The target is L-ectoine synthase from Teredinibacter turnerae.

Target sequence: MIVRNLTEARDSNRRIVSPDGNWESTRMLLKDDKMGFSFHITTIYKGADFRMHYQNHLESVYCVRGRGEVETLADGKKYPIEPGTLYILDKHDEHMLRAFEEMEMACVFNPPLNGTEVHNAEGAYELNAEAL

Starting binder sequence: NENELTEEEEKEFREALEEFRVLIRKEFEKAVREGKFSGQAFYVAVNRIFMYLKRKHPELFRSSELFRRNFKIMMKAAKEIADEVIEEYRRRQ

Co-folded model of the target and the binder:
């Protein structure tokens, strides 16, 4: 049995802040837990408007609180997000995410994240730094 | 105002930022020296040290606006330090 508490997890290295400062995520369940998926509680800060693309993971996102919008870039369709909304990136969908109010999301990834993935948003240091 | 630092808090932030610069430089120097510096190593180190300083100085990060602003300042400093550490290492080769 695995039991974790969000308040305790947010006071640990399970909590990460995105390179661009638009969101944070607390990793409640990861690849090393061997469940076949990962589970994260993500806060999207009010006014955030950013692009995301998980190329190696399918993602399911449930809105716990807040208000916003997701836009799929393949067809330009926009979907409102409110408490109770579930959206599923079942085709590795590249998308825009907009927070009209601060949002708290429960995020499930399959296959699971290991917790060290770098997002190539503005603000990250180059992933391809040359060998020294 | 919960989105603004007082004069005393600004002094505390400058001290926290200096500690961030010291700690992040040590991490990057080690990673570069060991041939393990990467964007992943950069991001992991920044997040770990930022969260350490947030726990140490909770009032500096009391609102979402302060949390984001102070993270962006520290991220900018980390990028500058990474460039300096890499350049310094290359000069010693």
């Amino acid at each position: 049995m695995i039991v974790r508490n969000l308040t305790e997890a947010r006071d640990s290295n399970r909590r990460i802040v995105s390179p661009d400062g638009n969101w944070e995520s607390t990793r409640m369940l990861l690849k090393d837990d061997k469940m076949g998926f990962s589970f994260h509680i993500t806060t999207i800060y009010k006014g955030a408007d950013f692009r995301m693309h998980y190329q190696n993971h399918l993602e399911s996102v449930y809105c716990v609180r807040g208000r916003g919008e997701v836009e799929t870039l393949a067809d330009g369709k926009k979907y409102p997000i409110e408490p109770g909304t579930l959206y599923i990136l079942d085709k590795h969908d590249e998308h825009m995410l907009r927070a009209f109010e601060e949002m708290e999301m429960a995020c499930v990834f399959n296959p699971p994240l290991n917790g060290t993935e770098v997002h190539n948003a503005e603000g990250a240091y180059e992933l391809n730094a040359e060998a020294l | 105002n919960e989105n603004e630092l007082t004069e005393e808090e600004e002094k505390e932030f400058r001290e926290a930022l200096e500690e961030f610069r010291v700690l992040i430089r040590k991490e990057f120097e080690k990673a570069v020296r060991e041939g393990k510096f990467s964007g992943q190593a950069f991001y992991v180190a920044v997040n770990r040290i930022f969260m350490y300083l947030k726990r140490k100085h909770p009032e500096l990060f009391r609102s979402s606006e302060l949390f984001r602003r102070n993270f962006k300042i520290m991220m900018k400093a980390a990028k500058e330090i990474a460039d300096e550490v890499i350049e310094e290492y290359r000069r010693r080769q």

Every structure and outcome here is a computed prediction, not a laboratory measurement.

Is Gln40→Glu/Ala41→Asp/Phe42→Lys/Met75→Phe in the binder a help, a hindrance, or neither?

Prediction: A hindrance, so the starting design stays. Originally, Gln40 hydrogen-bonds to target Thr116, Phe42 rests against target Tyr125, and Met75 against target Pro19, while Ala41 has no steady partner. The variant cannot be placed reliably on the target. Three new charges in a row may disturb this surface, but their effects cannot be separated.

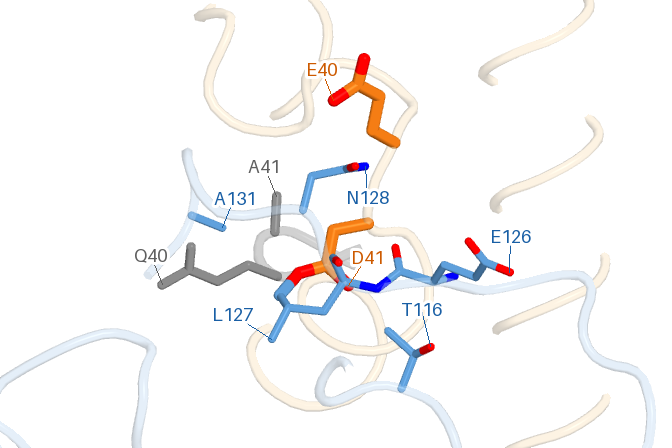
Gln40→Glu and Ala41→Asp are shown with target Thr116, Glu126 and Leu127, with old side chains gray, new ones orange and target residues blue. The close-ups each come from a single predicted structure, whose polar contacts are dashed; the description keeps to bonds found in a majority of the models.

What is the impact of Gly39→Ile/Gln40→Leu on binding strength?

Prediction: Binding strength decreases, and the pair is dropped. Gly39 only grazes the target, around Val118 and Tyr125, and a branched isoleucine may not fit there. Leucine also cannot make the side-chain hydrogen bond that Gln40 offers target Thr116. Both reasons are inferences, since the new binding position is uncertain.

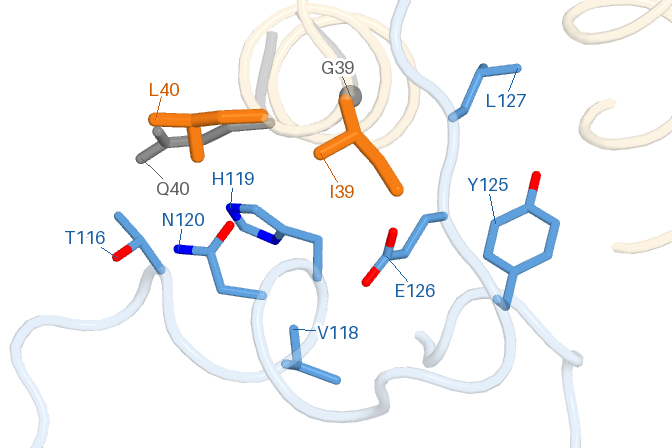
Gly39→Ile/Gln40→Leu is shown with target Thr116, Val118 and Tyr125.

Does Phe37→Arg/Arg55→Ser/Phe67→Trp/Arg68→Trp leave binding intact?

Prediction: No, it impairs binding and is discarded. All four original residues touch the target: Phe37 at Tyr125, Arg55 at Asp11, Phe67 at Arg15, Val17 and Tyr45, and Arg68 through hydrogen bonds to Asn22 and the backbones of Gly21 and Lys46. Tryptophan is unlikely to reproduce arginine's several hydrogen bonds, though no dependable complex emerges to show what is lost.

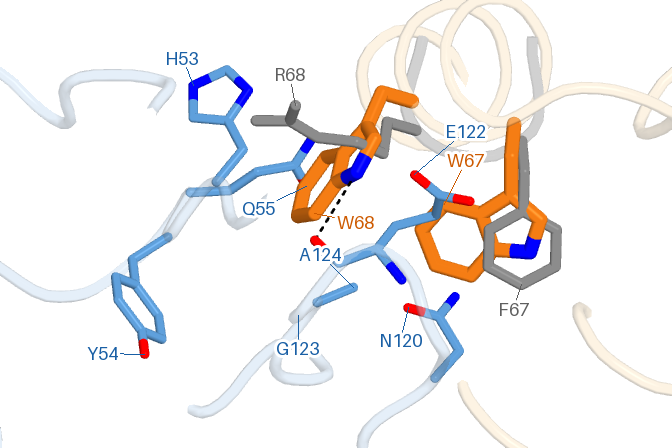
Phe67→Trp and Arg68→Trp are shown with target His53, Tyr54 and Glu122.

Does binding rise after Val32→Trp/Gln40→Leu/Arg48→Thr/Met51→Gln?

Prediction: No, it falls, and the starting design remains the best so far. Val32 and Arg48 merely brush target Leu132 and Asn13, respectively, while Met51 lies against target Arg15. The step again removes the polar partner of target Thr116, but with four substitutions and an unsettled binding position, the cause stays open.

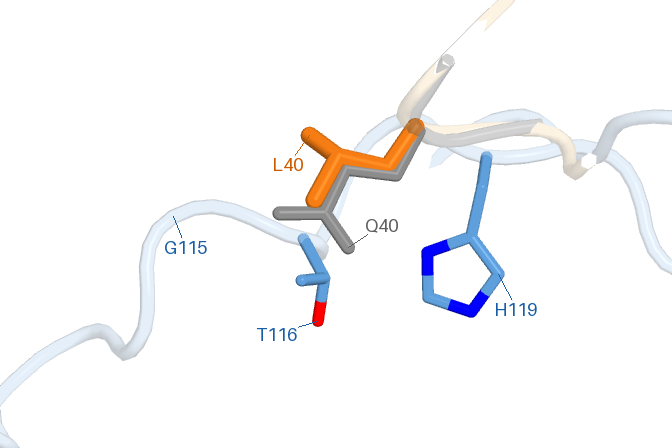
Gln40→Leu is shown with target Gly115, Thr116 and His119.

What happens to binding when the binder carries Gly39→Pro/Met75→Phe?

Prediction: Binding probably deteriorates, so neither substitution is kept. Proline restricts the backbone of the binder's second helix near target Val118 and Tyr125, and a rigid phenylalanine may fit target Pro19 less well than flexible methionine. The modelled complex is too uncertain to distinguish these possibilities.

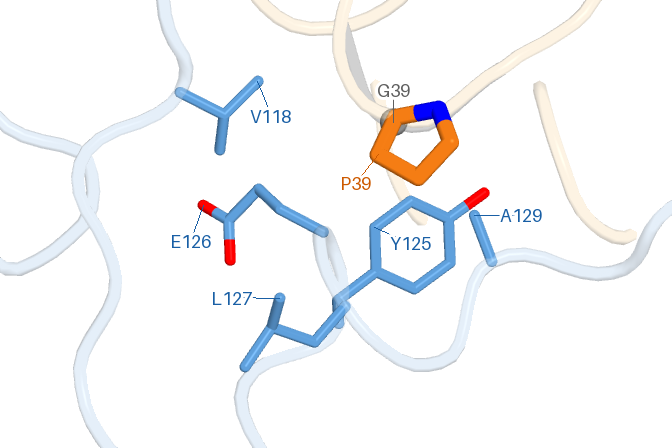
Gly39→Pro is shown with target Val118, Tyr125 and Leu127.

What is the verdict on Asn1→Asp/Ser64→Arg: a help, a hindrance, or neither?

Prediction: A help, and both substitutions are carried forward. Ser64 hydrogen-bonds to target Glu102, whereas the longer, positive Arg64 forms salt bridges with target Glu24 and Glu102 and leans on target Tyr45. It also nears the target's positive Arg15 and Arg65, and binder Phe67 and Lys79 lose contacts with target Tyr45 and Gly123, respectively. Pairing with two acidic side chains plausibly outweighs those costs. Binder position 1 has no steady contact in either form, but the substitutions are not tested separately.

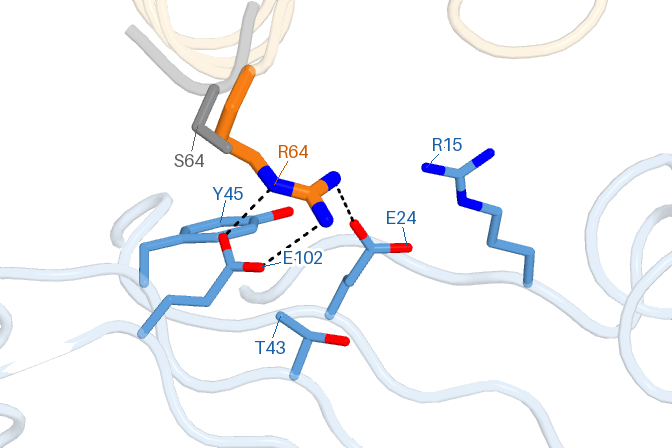
Ser64→Arg is shown with target Arg15, Glu24, Tyr45 and Glu102.

How does Ala31→Tyr/Arg48→Leu/Phe71→Leu/Ala82→Ile affect binding strength?

Prediction: Binding strength decreases sharply against the best design so far, which stays. Phe71 covers target Val17, Ser18 and Gly21, and Ala82 sits against target Tyr125, while Ala31 and Arg48 make little or no contact. Leucine may cover less than the aromatic ring, and isoleucine may crowd the tyrosine, but there is no reliable placement to check either idea.

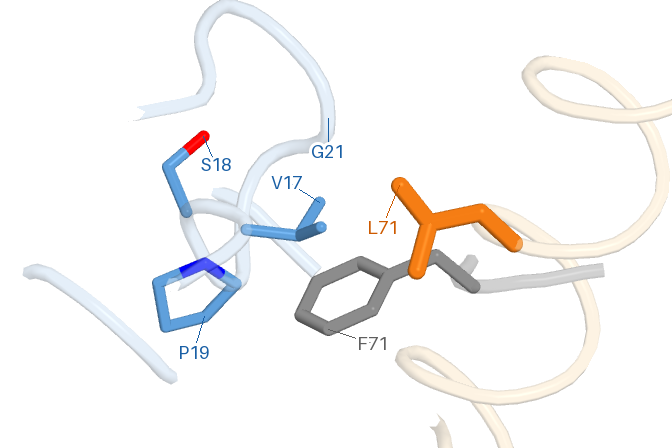
Phe71→Leu is shown with target Val17, Ser18, Pro19 and Gly21.

Is binding still intact after Gln40→Glu/Lys54→Val/Glu59→His/Lys72→Arg?

Prediction: Yes, and it improves, so all four are kept. Glu40 retains packing and a hydrogen bond with target Thr116, though not the bond to its backbone. Val54 removes a positive charge beside target Arg15, which may ease repulsion. Position 59 remains without a steady partner, Arg72 now skims target Asp20, Gly21 and Asn22, and binder Arg55 gains contact with target Asp11. No single substitution can take the credit. Gln40→Glu also belongs to the unfavorable first step, so a losing combination does not rule out each of its members.

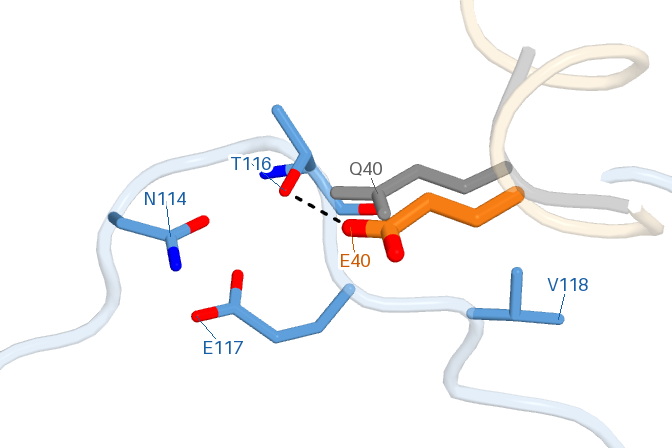
Gln40→Glu is shown with target Asn114, Thr116 and Val118.

Is there a rise in binding after Gly39→Ala?

Prediction: Yes, it rises, and Ala39 joins the best design so far. Like glycine, it only lightly touches target Val118 and Tyr125, so contacts do not explain the gain. Alanine favors a helical backbone more than glycine does and may steady the second helix, without the bulk of isoleucine or the constraints of proline.

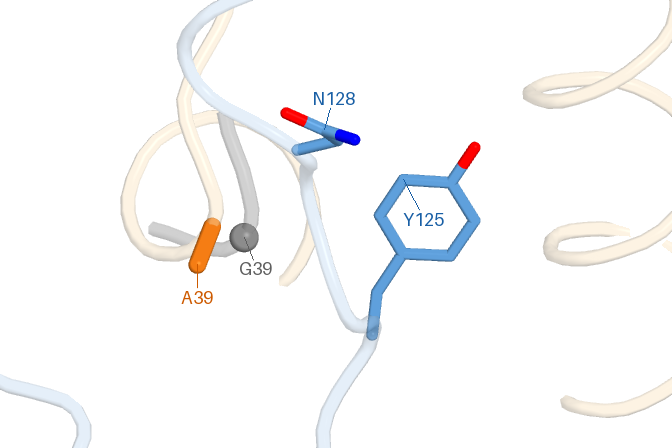
Gly39→Ala is shown with target Tyr125 and Asn128.

What becomes of binding with Met51→Trp/Arg64→Met?

Prediction: Binding probably deteriorates a great deal, and the pair is rejected. Trp51 keeps contact with target Arg15 and adds Val17 and Glu24. Neutral Met64 still meets target Tyr45 but loses both salt bridges. Among other shifts, binder Phe37 leaves target Tyr125 for Ala129, and binder Phe67 leaves target Arg15. The added packing apparently cannot make up for these losses.

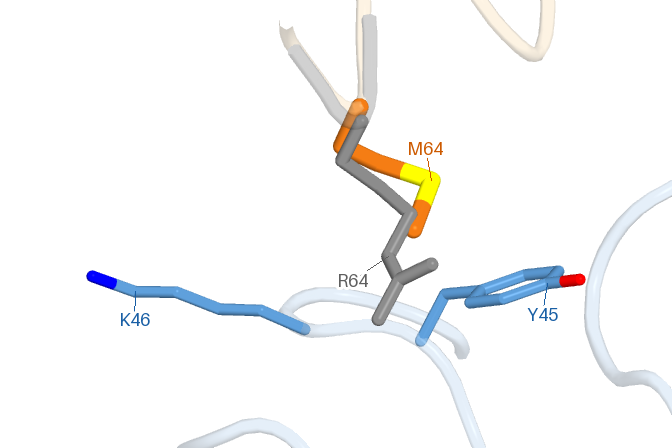
Arg64→Met is shown with target Tyr45 and Lys46.

Would Ala39→Pro/Glu40→Gln/Phe67→Leu/Arg72→Phe help binding, hinder it, or do neither?

Prediction: It is a large hindrance and is set aside. The step replaces the favorable Ala39, restores glutamine beside target Thr116, removes the aromatic ring lying on target Arg15 and Val17, and puts a hydrophobic residue near the target's polar Asp20 and Asn22. Any of these could matter, as the variant finds no convincing position on the target.

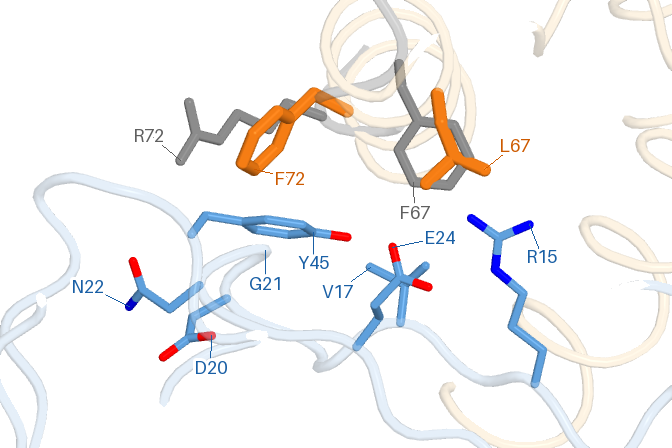
Phe67→Leu and Arg72→Phe are shown with target Arg15, Val17, Asp20 and Asn22.

What effect does Arg64→Lys/Lys79→Glu have on binding strength?

Prediction: Binding strength decreases, leaving the best design so far unchanged. Lys64 keeps the salt bridge to target Glu102 but loses Glu24 and Tyr45, suggesting that arginine's reach and broad tip matter as well as its charge. Glu79 still touches target Tyr125 but gives up the hydrogen bond to the backbone of target Gly123. Binder Arg68 also loses its bonds to target Gly21 and Asn22, and a few new contacts elsewhere do not appear to compensate.

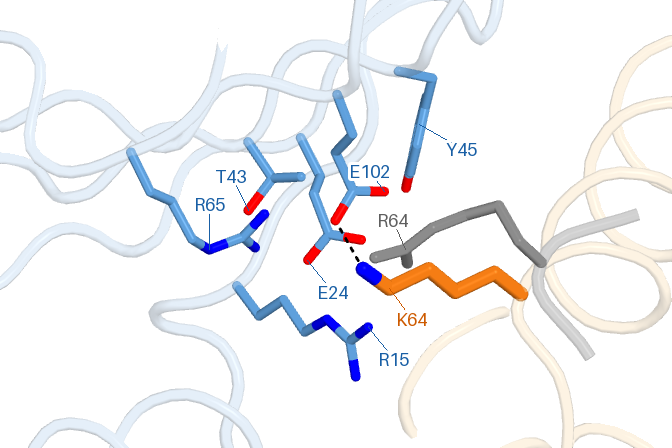
Arg64→Lys is shown with target Glu24, Tyr45, Arg65 and Glu102.

Does Phe42→Tyr/Arg64→Trp preserve binding?

Prediction: No, it impairs binding severely and is not kept. Tryptophan cannot form salt bridges with target Glu24 and Glu102, while Tyr42 adds a hydroxyl to a ring that had rested on target Tyr125. Lost charge pairing would fit the methionine and lysine results, but the new arrangement is uncertain and the tyrosine may contribute.

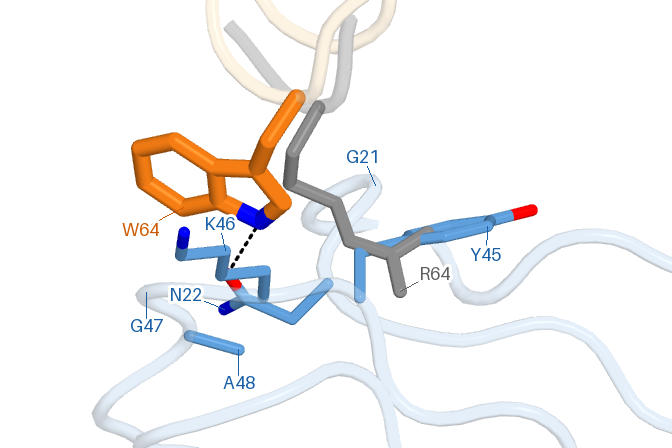
Arg64→Trp is shown with target Asn22, Tyr45 and Lys46.

Does binding go up with Met75→Asn/Lys79→Leu?

Prediction: No, it falls, and both are dropped. The shorter, polar Asn75 hardly reaches target Pro19. Leu79 trades the hydrogen bond to target Gly123 and packing against Tyr125 for contact with target Asn128. Binder Phe37 and Phe42 also leave target Tyr125, so despite new contacts from Phe37 and Ala39, a looser hold on that tyrosine may explain the decline.

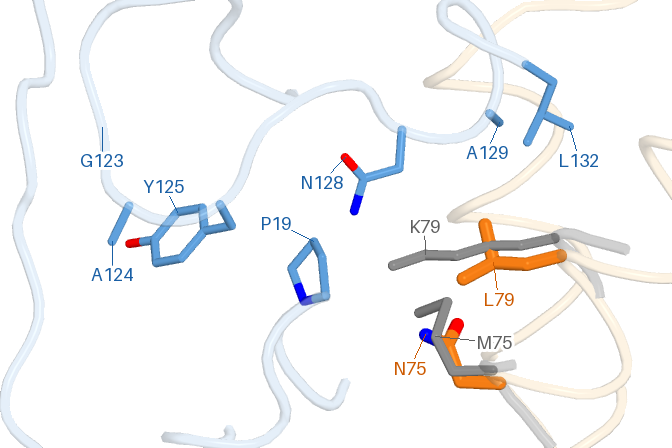
Met75→Asn/Lys79→Leu is shown with target Pro19, Gly123, Tyr125 and Asn128.

The best design overall carries Asn1→Asp/Gly39→Ala/Gln40→Glu/Lys54→Val/Glu59→His/Ser64→Arg/Lys72→Arg. It is predicted to bind far better than the start, with moderate confidence in its interface.

Final binder sequence: DENELTEEEEKEFREALEEFRVLIRKEFEKAVREGKFSAEAFYVAVNRIFMYLVRKHPHLFRSRELFRRNFRIMMKAAKEIADEVIEEYRRRQ

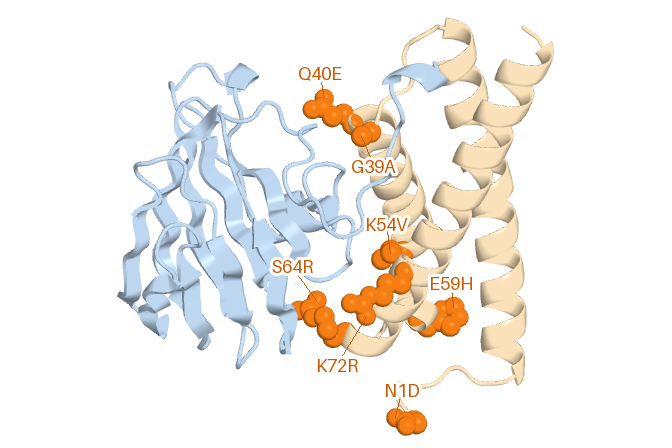
The whole complex shows the target in pale blue and the binder in pale orange, with side chains that differ from the start as orange spheres.

What does this target want from a binder?

The predictions favor hydrophobic packing on two target patches. Binder Tyr43, Met51, Phe67, Phe71 and Met75 cover the target stretch from Arg15 to Gly21, with Tyr43 and Asn47 hydrogen-bonding to the backbone of target Val17. Binder Phe37, Phe42, the small Ala82 and Ile86 surround target Tyr125, which hydrogen-bonds to binder Asp83.

Around these patches, they favor arginine at binder position 64 to bridge target Glu24 and Glu102, and hydrogen-bonding side chains at binder positions 40, 68 and 79 for target Thr116, Asn22 and Gly123, respectively. Alanine at 39 is the only gain isolated by a single substitution, while a neutral residue at 54 may help beside target Arg15.

They disfavor combinations that replace binder Arg64, put proline or isoleucine at 39, swap hydrogen-bonding residues for hydrophobic ones, or alter Met75 or the phenylalanines on these patches. Because those substitutions come in groups, each individual warning is tentative.